Student: What is the target, and where does the binder sit?

Tutor: It is an M23 family peptidase from Demequina. The binder, a nanobody, sits on a site made mostly of loops, with some strand and helix. All structures and binding changes here are computed predictions, not observations.

Student: The target sequence is: MGSRAAIATLVMAWTLLGGLTAEGSPGAMIAPLEPMRAVRLFAAPAQPWAAGHRGIDLRAAVGDPVRAPAGGVVMFAGPVVDRVVVTVDHGDGTVSSFEPVADPPAVGTAVSRGDPVGTVASVAGHCAPQVCLHWGVRVDGRYADPLDLLEGFGPVVLLPAP

The starting nanobody, numbered sequentially rather than by an antibody scheme, is: QVQLVETGGGLVQTGGSLRLSCKASGRGFEYYAFGWFRQAPGKERDFVAKIFRSGGLTTYADSVKGRFTISRDNASNMVYLLMNNLKPEDTAVYYCAAQLRGSIYFRLPSTYDYWGQGTQVTVSS

This is the structural model for those sequences.
């Protein structure tokens, strides 16, 4: 066995794979739709019962796969008023919710980051006539801006030039 | 690249109050979330509080809930920790930390990108 050639080949492959897979902070979320196009941003209500926007609305097409933003367990999947909602408990007090969803997974299903948690449903949402997916995130029971938890290149692009 | 400098530490009696300040120098303050951590002698660096980038959401370690308040002022690039009803077990070096990329593991020091030098808080009996 020629150790020199085999070692060199493995080192190059490992370096490329390591570089391609080492994105973002530990525990960062990924977007539940690809590509992510926000059409309505988070707007924390002044009071818990007041008007606001408790998540972000993402441009979608019916049937688009909805992907888990982080690993966790499906804790709710079923109708709420006129549409199906799916929630994923990510642990440490963090929960995502998605609506409207078709073909939701069973409650108790374990998911990894990127796993499907259903598809965007045909039921008209509050974005009508456009199709959108609502993504909400709660931290310790209070709504957070999902953009605060997303993985991305934002840190480099968002930093001002000197 | 942000530099963080904490001030406001000192000696205080049990039941007293202190307000820690953290000045962030550099650009892009509004794109960071901030946390306070503390380290008692011989202990690991422990989470105290976080204020999210949006500034509306805060979260706290159970041991300080109801007594401590984290806040931020984007106009002055300041982060604050108001500490009320202090106890001897609050004695520690307190660190301000900045987090550029979000993480659901925000209670872990390893998820923060930039750190201050720390300020000593000593609570006497």
């Amino acid at each position: 066995m020629g150790s020199r050639a085999a070692i060199a080949t493995l080192v190059m492959a490992w370096t490329l794979l390591g570089g391609l897979t080492a994105e973002g902070s530990p525990g960062a979320m990924i977007a539940p739709l690809e590509p992510m196009r926000a059409v309505r941003l988070f707007a924390a209500p002044a009071q818990p019962w007041a008007a606001g926007h408790r998540g972000i609305d993402l441009r979608a097409a019916v049937g688009d796969p909805v992907r888990a933003p982080a690993g966790g367990v499906v804790m709710f999947a079923g109708p709420v008023v006129d549409r199906v909602v799916v929630t994923v408990d990510h642990g440490d007090g963090t929960v995502s919710s998605f609506e409207p969803v078709a073909d939701p997974p069973a409650v108790g299903t374990a998911v990894s980051r990127g796993d499907p948690v259903g598809t965007v449903a045909s039921v008209a949402g509050h974005c009508a006539p456009q199709v959108c997916l609502h993504w909400g995130v709660r931290v310790d029971g209070r709504y957070a801006d999902p953009l605060d938890l997303l993985e991305g290149f934002g840190p480099v692009v968002l930093l001002p030039a000197p | 690249q942000v530099q963080l400098v904490e001030t406001g530490g000192g000696l205080v009696q049990t039941g007293g109050s202190l307000r820690l300040s953290c000045k962030a120098s550099g650009r892009g303050f509004e794109y960071y979330a901030f946390g306070w951590f503390r380290q008692a002698p011989g202990k690991e660096r422990d989470f105290v509080a976080k204020i999210f980038r949006s500034g509306g959401l805060t979260t706290y370690a159970d041991s300080v809930k109801g007594r401590f308040t984290i806040s931020r002022d984007n106009a002055s690039n300041m982060v604050y920790l108001l500490m009320n009803n202090l106890k001897p077990e609050d004695t520690a070096v307190y660190y301000c930390a900045a987090q550029l990329r979000g993480s659901i593991y925000f209670r872990l020091p390893s998820t923060y990108d930039y750190w201050g030098q720390g300020t000593q808080v000593t609570v006497s009996s």

My budget only covers improvements. Do G to W at position 55, S to N at 103 and Y to K at 105 together qualify?

Tutor: They qualify; predicted binding rises, and all are kept. In CDR2, W55 reaches target F42 and A44, where glycine had no steady contact. In CDR3, N103 gains a hydrogen bond to the target's P26 backbone, while K105, like the tyrosine, lies against target P26 and G27. No single edit can take the credit.

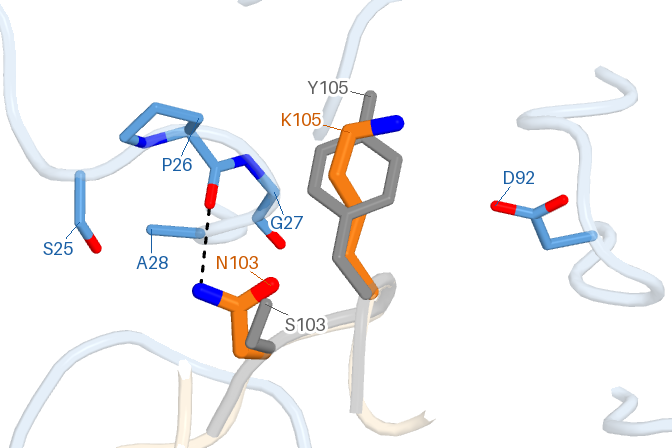
S to N at 103 and Y to K at 105 near target P26, G27 and D92, with old side chains gray, new ones orange and target residues blue. Only one of the repeated predictions is pictured each time, with dashes for its possible hydrogen bonds; the text goes by what most predictions agree on, which may be fewer bonds.

Student: Does adding T to V at position 59 improve complementarity?

Tutor: Yes, modelled binding improves, so V59 stays. This CDR2 position gives up a hydrogen bond to target D140 and now only grazes that area. Elsewhere, binder K105 gains a salt bridge to target D92, and binder F52 loses touch with target V139. The local contacts don't explain the gain.

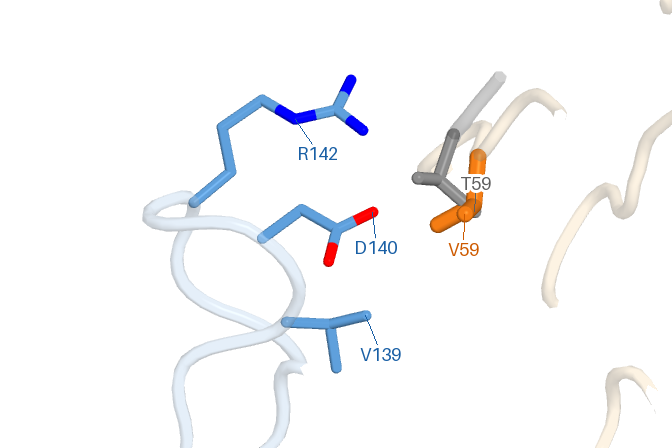
T to V at 59 beside target V139, D140 and R142.

Student: Is R to S at position 53 with I to L at 104 worth synthesizing?

Tutor: No, it is predicted to bind far worse than the best design so far. In CDR2, R53 forms a salt bridge with target D148 and a hydrogen bond to the target's L147 backbone; serine offers only a hydrogen bond to D148. Binder L104 retains isoleucine's contacts and adds target H90. The lost salt bridge is a plausible cause, but isn't isolated.

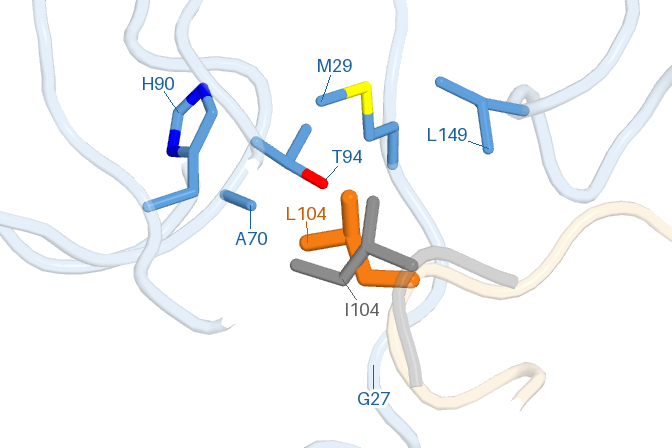
I to L at 104 among target G27, M29, H90 and T94.

Student: How would you classify F to Y at position 52, L to F at 100 and I to Y at 104?

Tutor: Strongly detrimental, by prediction. Beforehand, binder F52 touches target D148 and L149, binder L100 has no steady partner, and binder I104 nestles against target G27, M29 and T94. Tyrosine may be too bulky there, but the variant can't be placed reliably enough to tell.

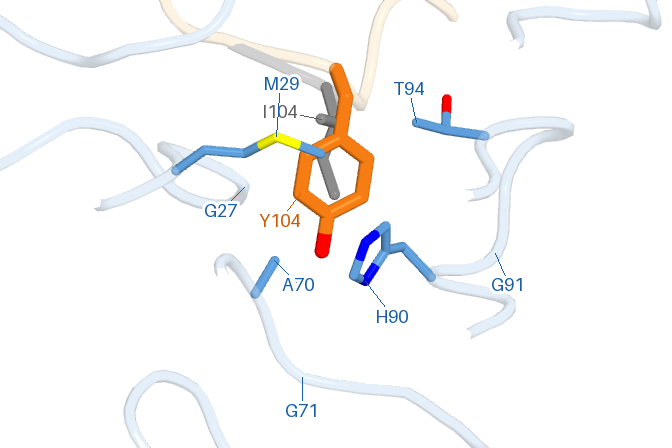
I to Y at 104 with target G27, M29, H90 and T94.

Student: Does I to V at position 104 alone earn a place in my budget?

Tutor: It doesn't; computed binding falls. Valine keeps the backbone hydrogen bond with target G27 and touches the same residues. Being one carbon smaller, it probably fills the space less well.

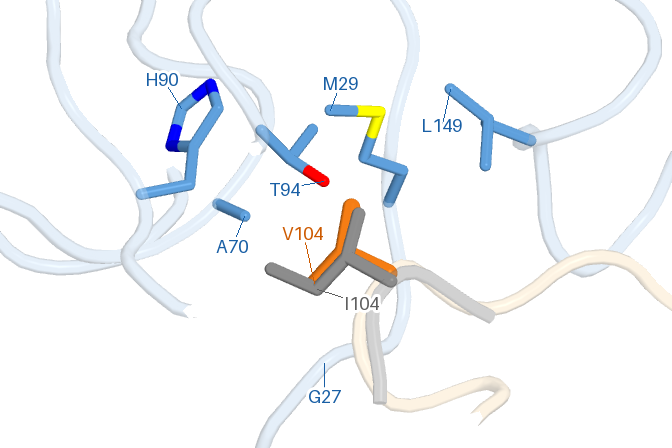
I to V at 104 among target G27, M29 and T94.

Student: Does K to D at position 105 make a better match?

Tutor: No, predicted binding worsens. Lysine's salt bridge to target D92 goes, as does its contact with target P26 and G27. Aspartate puts a negative charge near D92, which likely repels it.

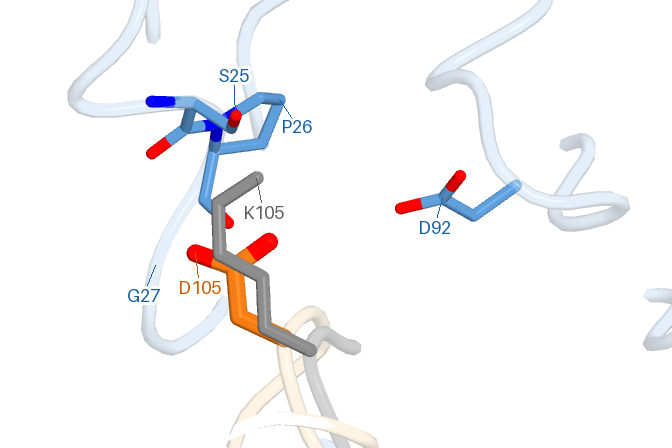
K to D at 105 near target P26, G27 and D92.

Student: Should I make the variant with Y to S at position 31, N to S at 103 and K to Y at 105?

Tutor: No, it is expected to bind worse. Position 31, in CDR1, loses contact with target P155, 103 loses hydrogen bonds to target S25 and P26, and 105 loses its salt bridge to target D92. Any of these could contribute.

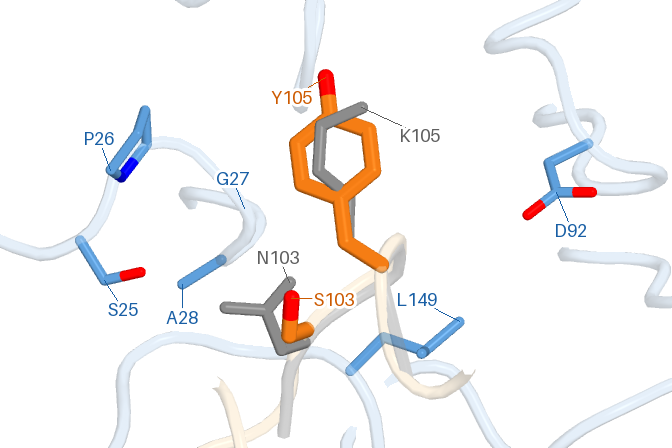
N to S at 103 and K to Y at 105 near target S25, P26 and D92.

Student: Is R to N at position 107 with Y to K at 114 enhancing, neutral or detrimental?

Tutor: Detrimental, with a large predicted loss. In CDR3, R107 links the target's D92 backbone and D140 side chain, while binder Y114 has no steady contact. That points to losing arginine, though there is no dependable bound structure to check.

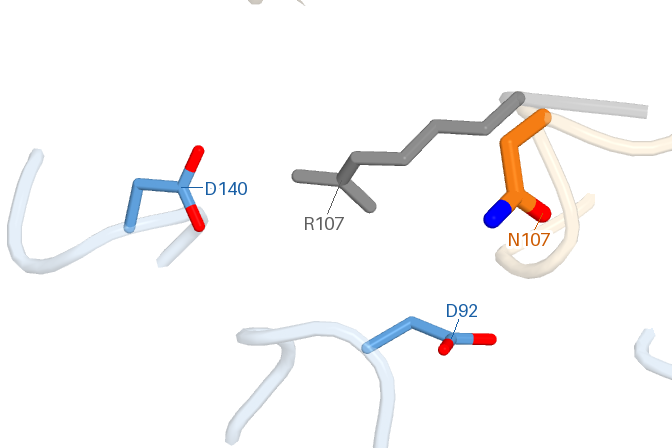
R to N at 107 with target D92 and D140.

Student: Do W to N at position 55, I to V at 104 and K to R at 105 qualify for my budget?

Tutor: They don't; modelled binding drops. Binder N55 and V104 keep their predecessors' partners, but R105, although positive, lacks the salt bridge to target D92. Valine is unfavorable alone, so arginine's share is unclear.

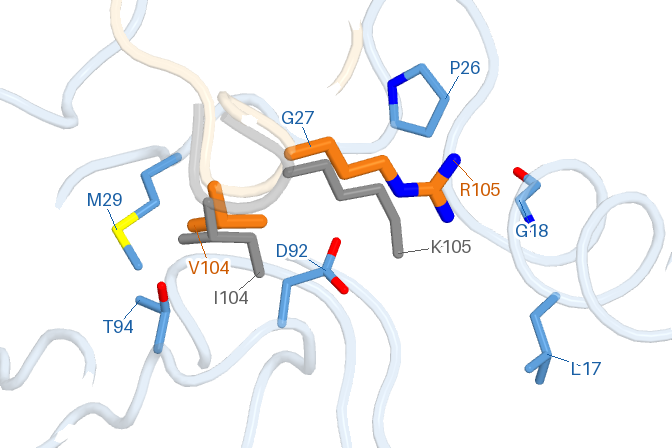
I to V at 104 and K to R at 105 near target G27, M29 and D92.

Student: Do R to F at position 53 and Y to P at 114 improve the fit?

Tutor: No, computed binding is far worse. Binder F53 rests against target P155, giving up arginine's bonds to target L147 and D148. This again suggests a need for R53, although proline, which has no steady target contact, might also distort CDR3.

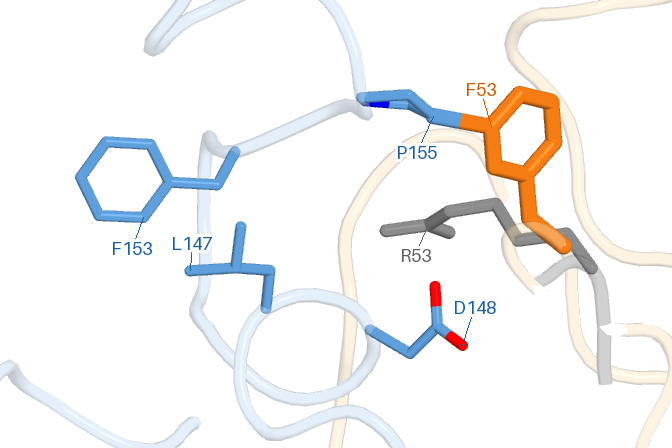
R to F at 53 near target L147, D148 and P155.

Student: Is W to N at position 55 alone worth making for tighter binding?

Tutor: Probably not; predicted binding is about unchanged, and W55 stays. Here asparagine loses the contacts with target F42 and A44, so they seem to contribute little.

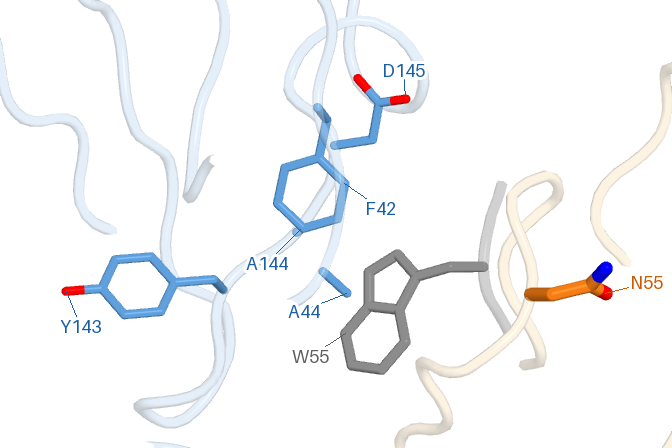
W to N at 55 beside target F42 and A44.

Student: How do you rate Y to R at position 31 with L to F at 57?

Tutor: Enhancing, by prediction; this becomes the best design so far. In CDR2, F57 keeps leucine's contacts with target R142 and A144 and extends to V139 and Y143. Binder R31 loses tyrosine's contact with target P155, and binder S54 lets go of target D145. The ring's broader coverage is a likely reason, though neither edit is tested alone.

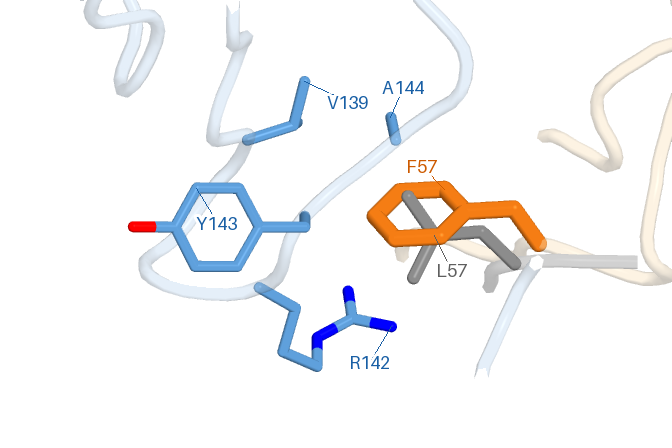
L to F at 57 beside target V139, R142, Y143 and A144.

Student: Would S to I at position 54 with G to A at 102 merit my budget?

Tutor: It wouldn't; expected binding falls sharply. Isoleucine can't make serine's side-chain hydrogen bond to target D148. In CDR3, alanine touches target L149 but loses glycine's backbone bond with target L150. Binder R53's salt bridge also goes, so the added bulk may displace neighbors.

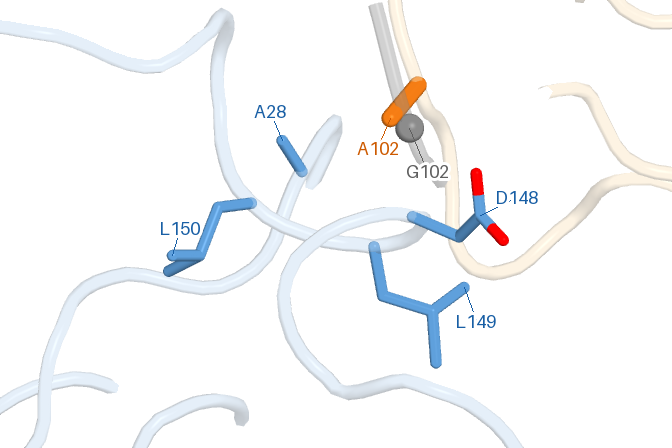
G to A at 102 near target D148, L149 and L150.

Student: Does complementarity improve with R to E at position 31, F to W at 52 and I to R at 104?

Tutor: No, modelled binding worsens greatly. Binder E31 grazes target P155, and position 52 shifts from target L149 to D148. Binder R104 gains hydrogen bonds and a salt bridge to target D92, but binder N103 and R107 lose bonds to the target's backbone. Burying a charge in isoleucine's place may cost more than the new contacts repay.

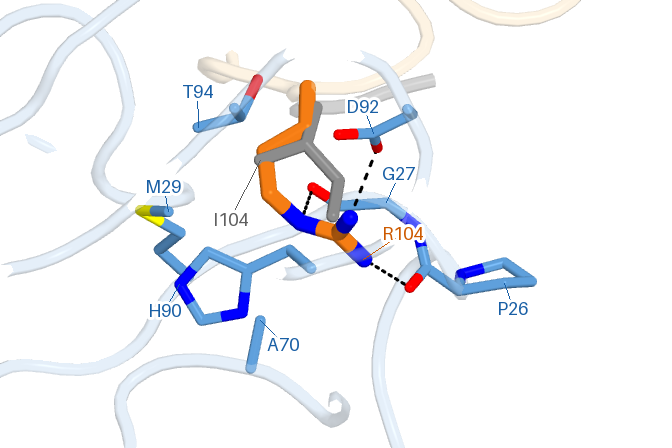
I to R at 104 among target G27, M29, D92 and T94.

Student: Is W to N at position 55 with I to V at 104 worth synthesizing?

Tutor: No, it is predicted to bind worse. Binder N55 keeps target F42 but loses A43 and A44, while binder V104 retains isoleucine's partners. The single edits implicate valine.

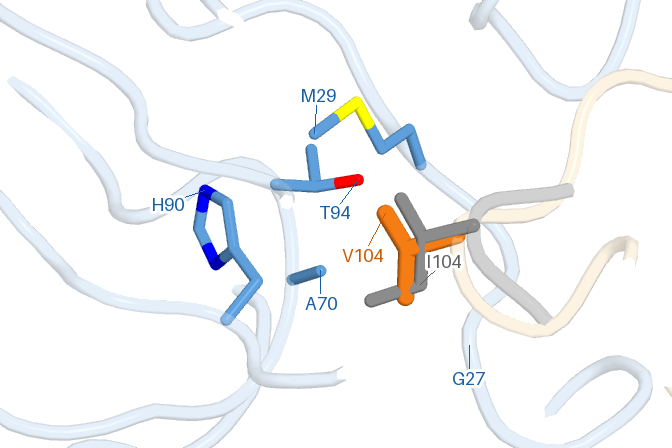
I to V at 104 among target G27, M29, H90 and T94.

Student: How would you classify W to G at position 55, L to G at 100 and K to G at 105?

Tutor: Heavily detrimental in the predictions. Position 55 loses target F42, A43 and A44, 100 its light touch on target F153, and 105 its salt bridge to target D92 and contact with P26 and G27. Gains elsewhere don't compensate, and the glycines may also loosen the loops.

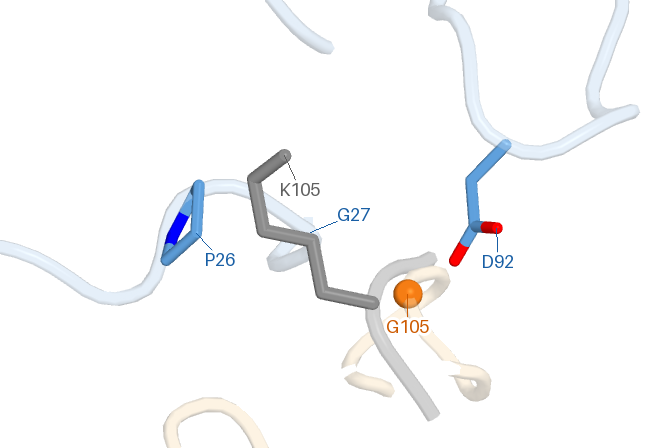
K to G at 105 near target P26, G27 and D92.

Student: Which design is best overall?

Tutor: The one carrying R31, W55, F57, V59, N103 and K105, predicted to bind far better than the start: QVQLVETGGGLVQTGGSLRLSCKASGRGFERYAFGWFRQAPGKERDFVAKIFRSWGFTVYADSVKGRFTISRDNASNMVYLLMNNLKPEDTAVYYCAAQLRGNIKFRLPSTYDYWGQGTQVTVSS

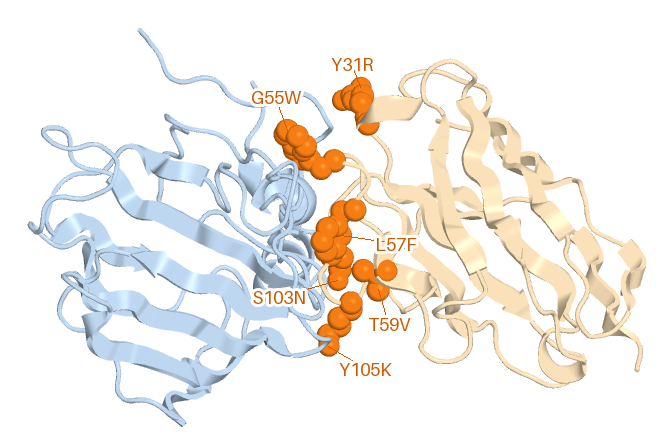
The final complex, with the target pale blue, the binder pale orange and side chains that differ from the start as orange spheres.

Student: So what does this target want from a binder?

Tutor: The predictions favor positive side chains facing its aspartates: binder R53 at target D148, binder K105 at target D92 and binder R107 at target D140. They favor isoleucine at 104, against target G27, M29, H90 and T94. Combined edits also suggest an aromatic ring at binder position 57, asparagine at 103 and small residues at 54 and 102. Valine is preferred to threonine at 59, while 55 tolerates asparagine. The predictions argue against a negative charge at 105 or shrinking I104 and, less directly, against bulk or charge at 104 or giving up R53 or R107.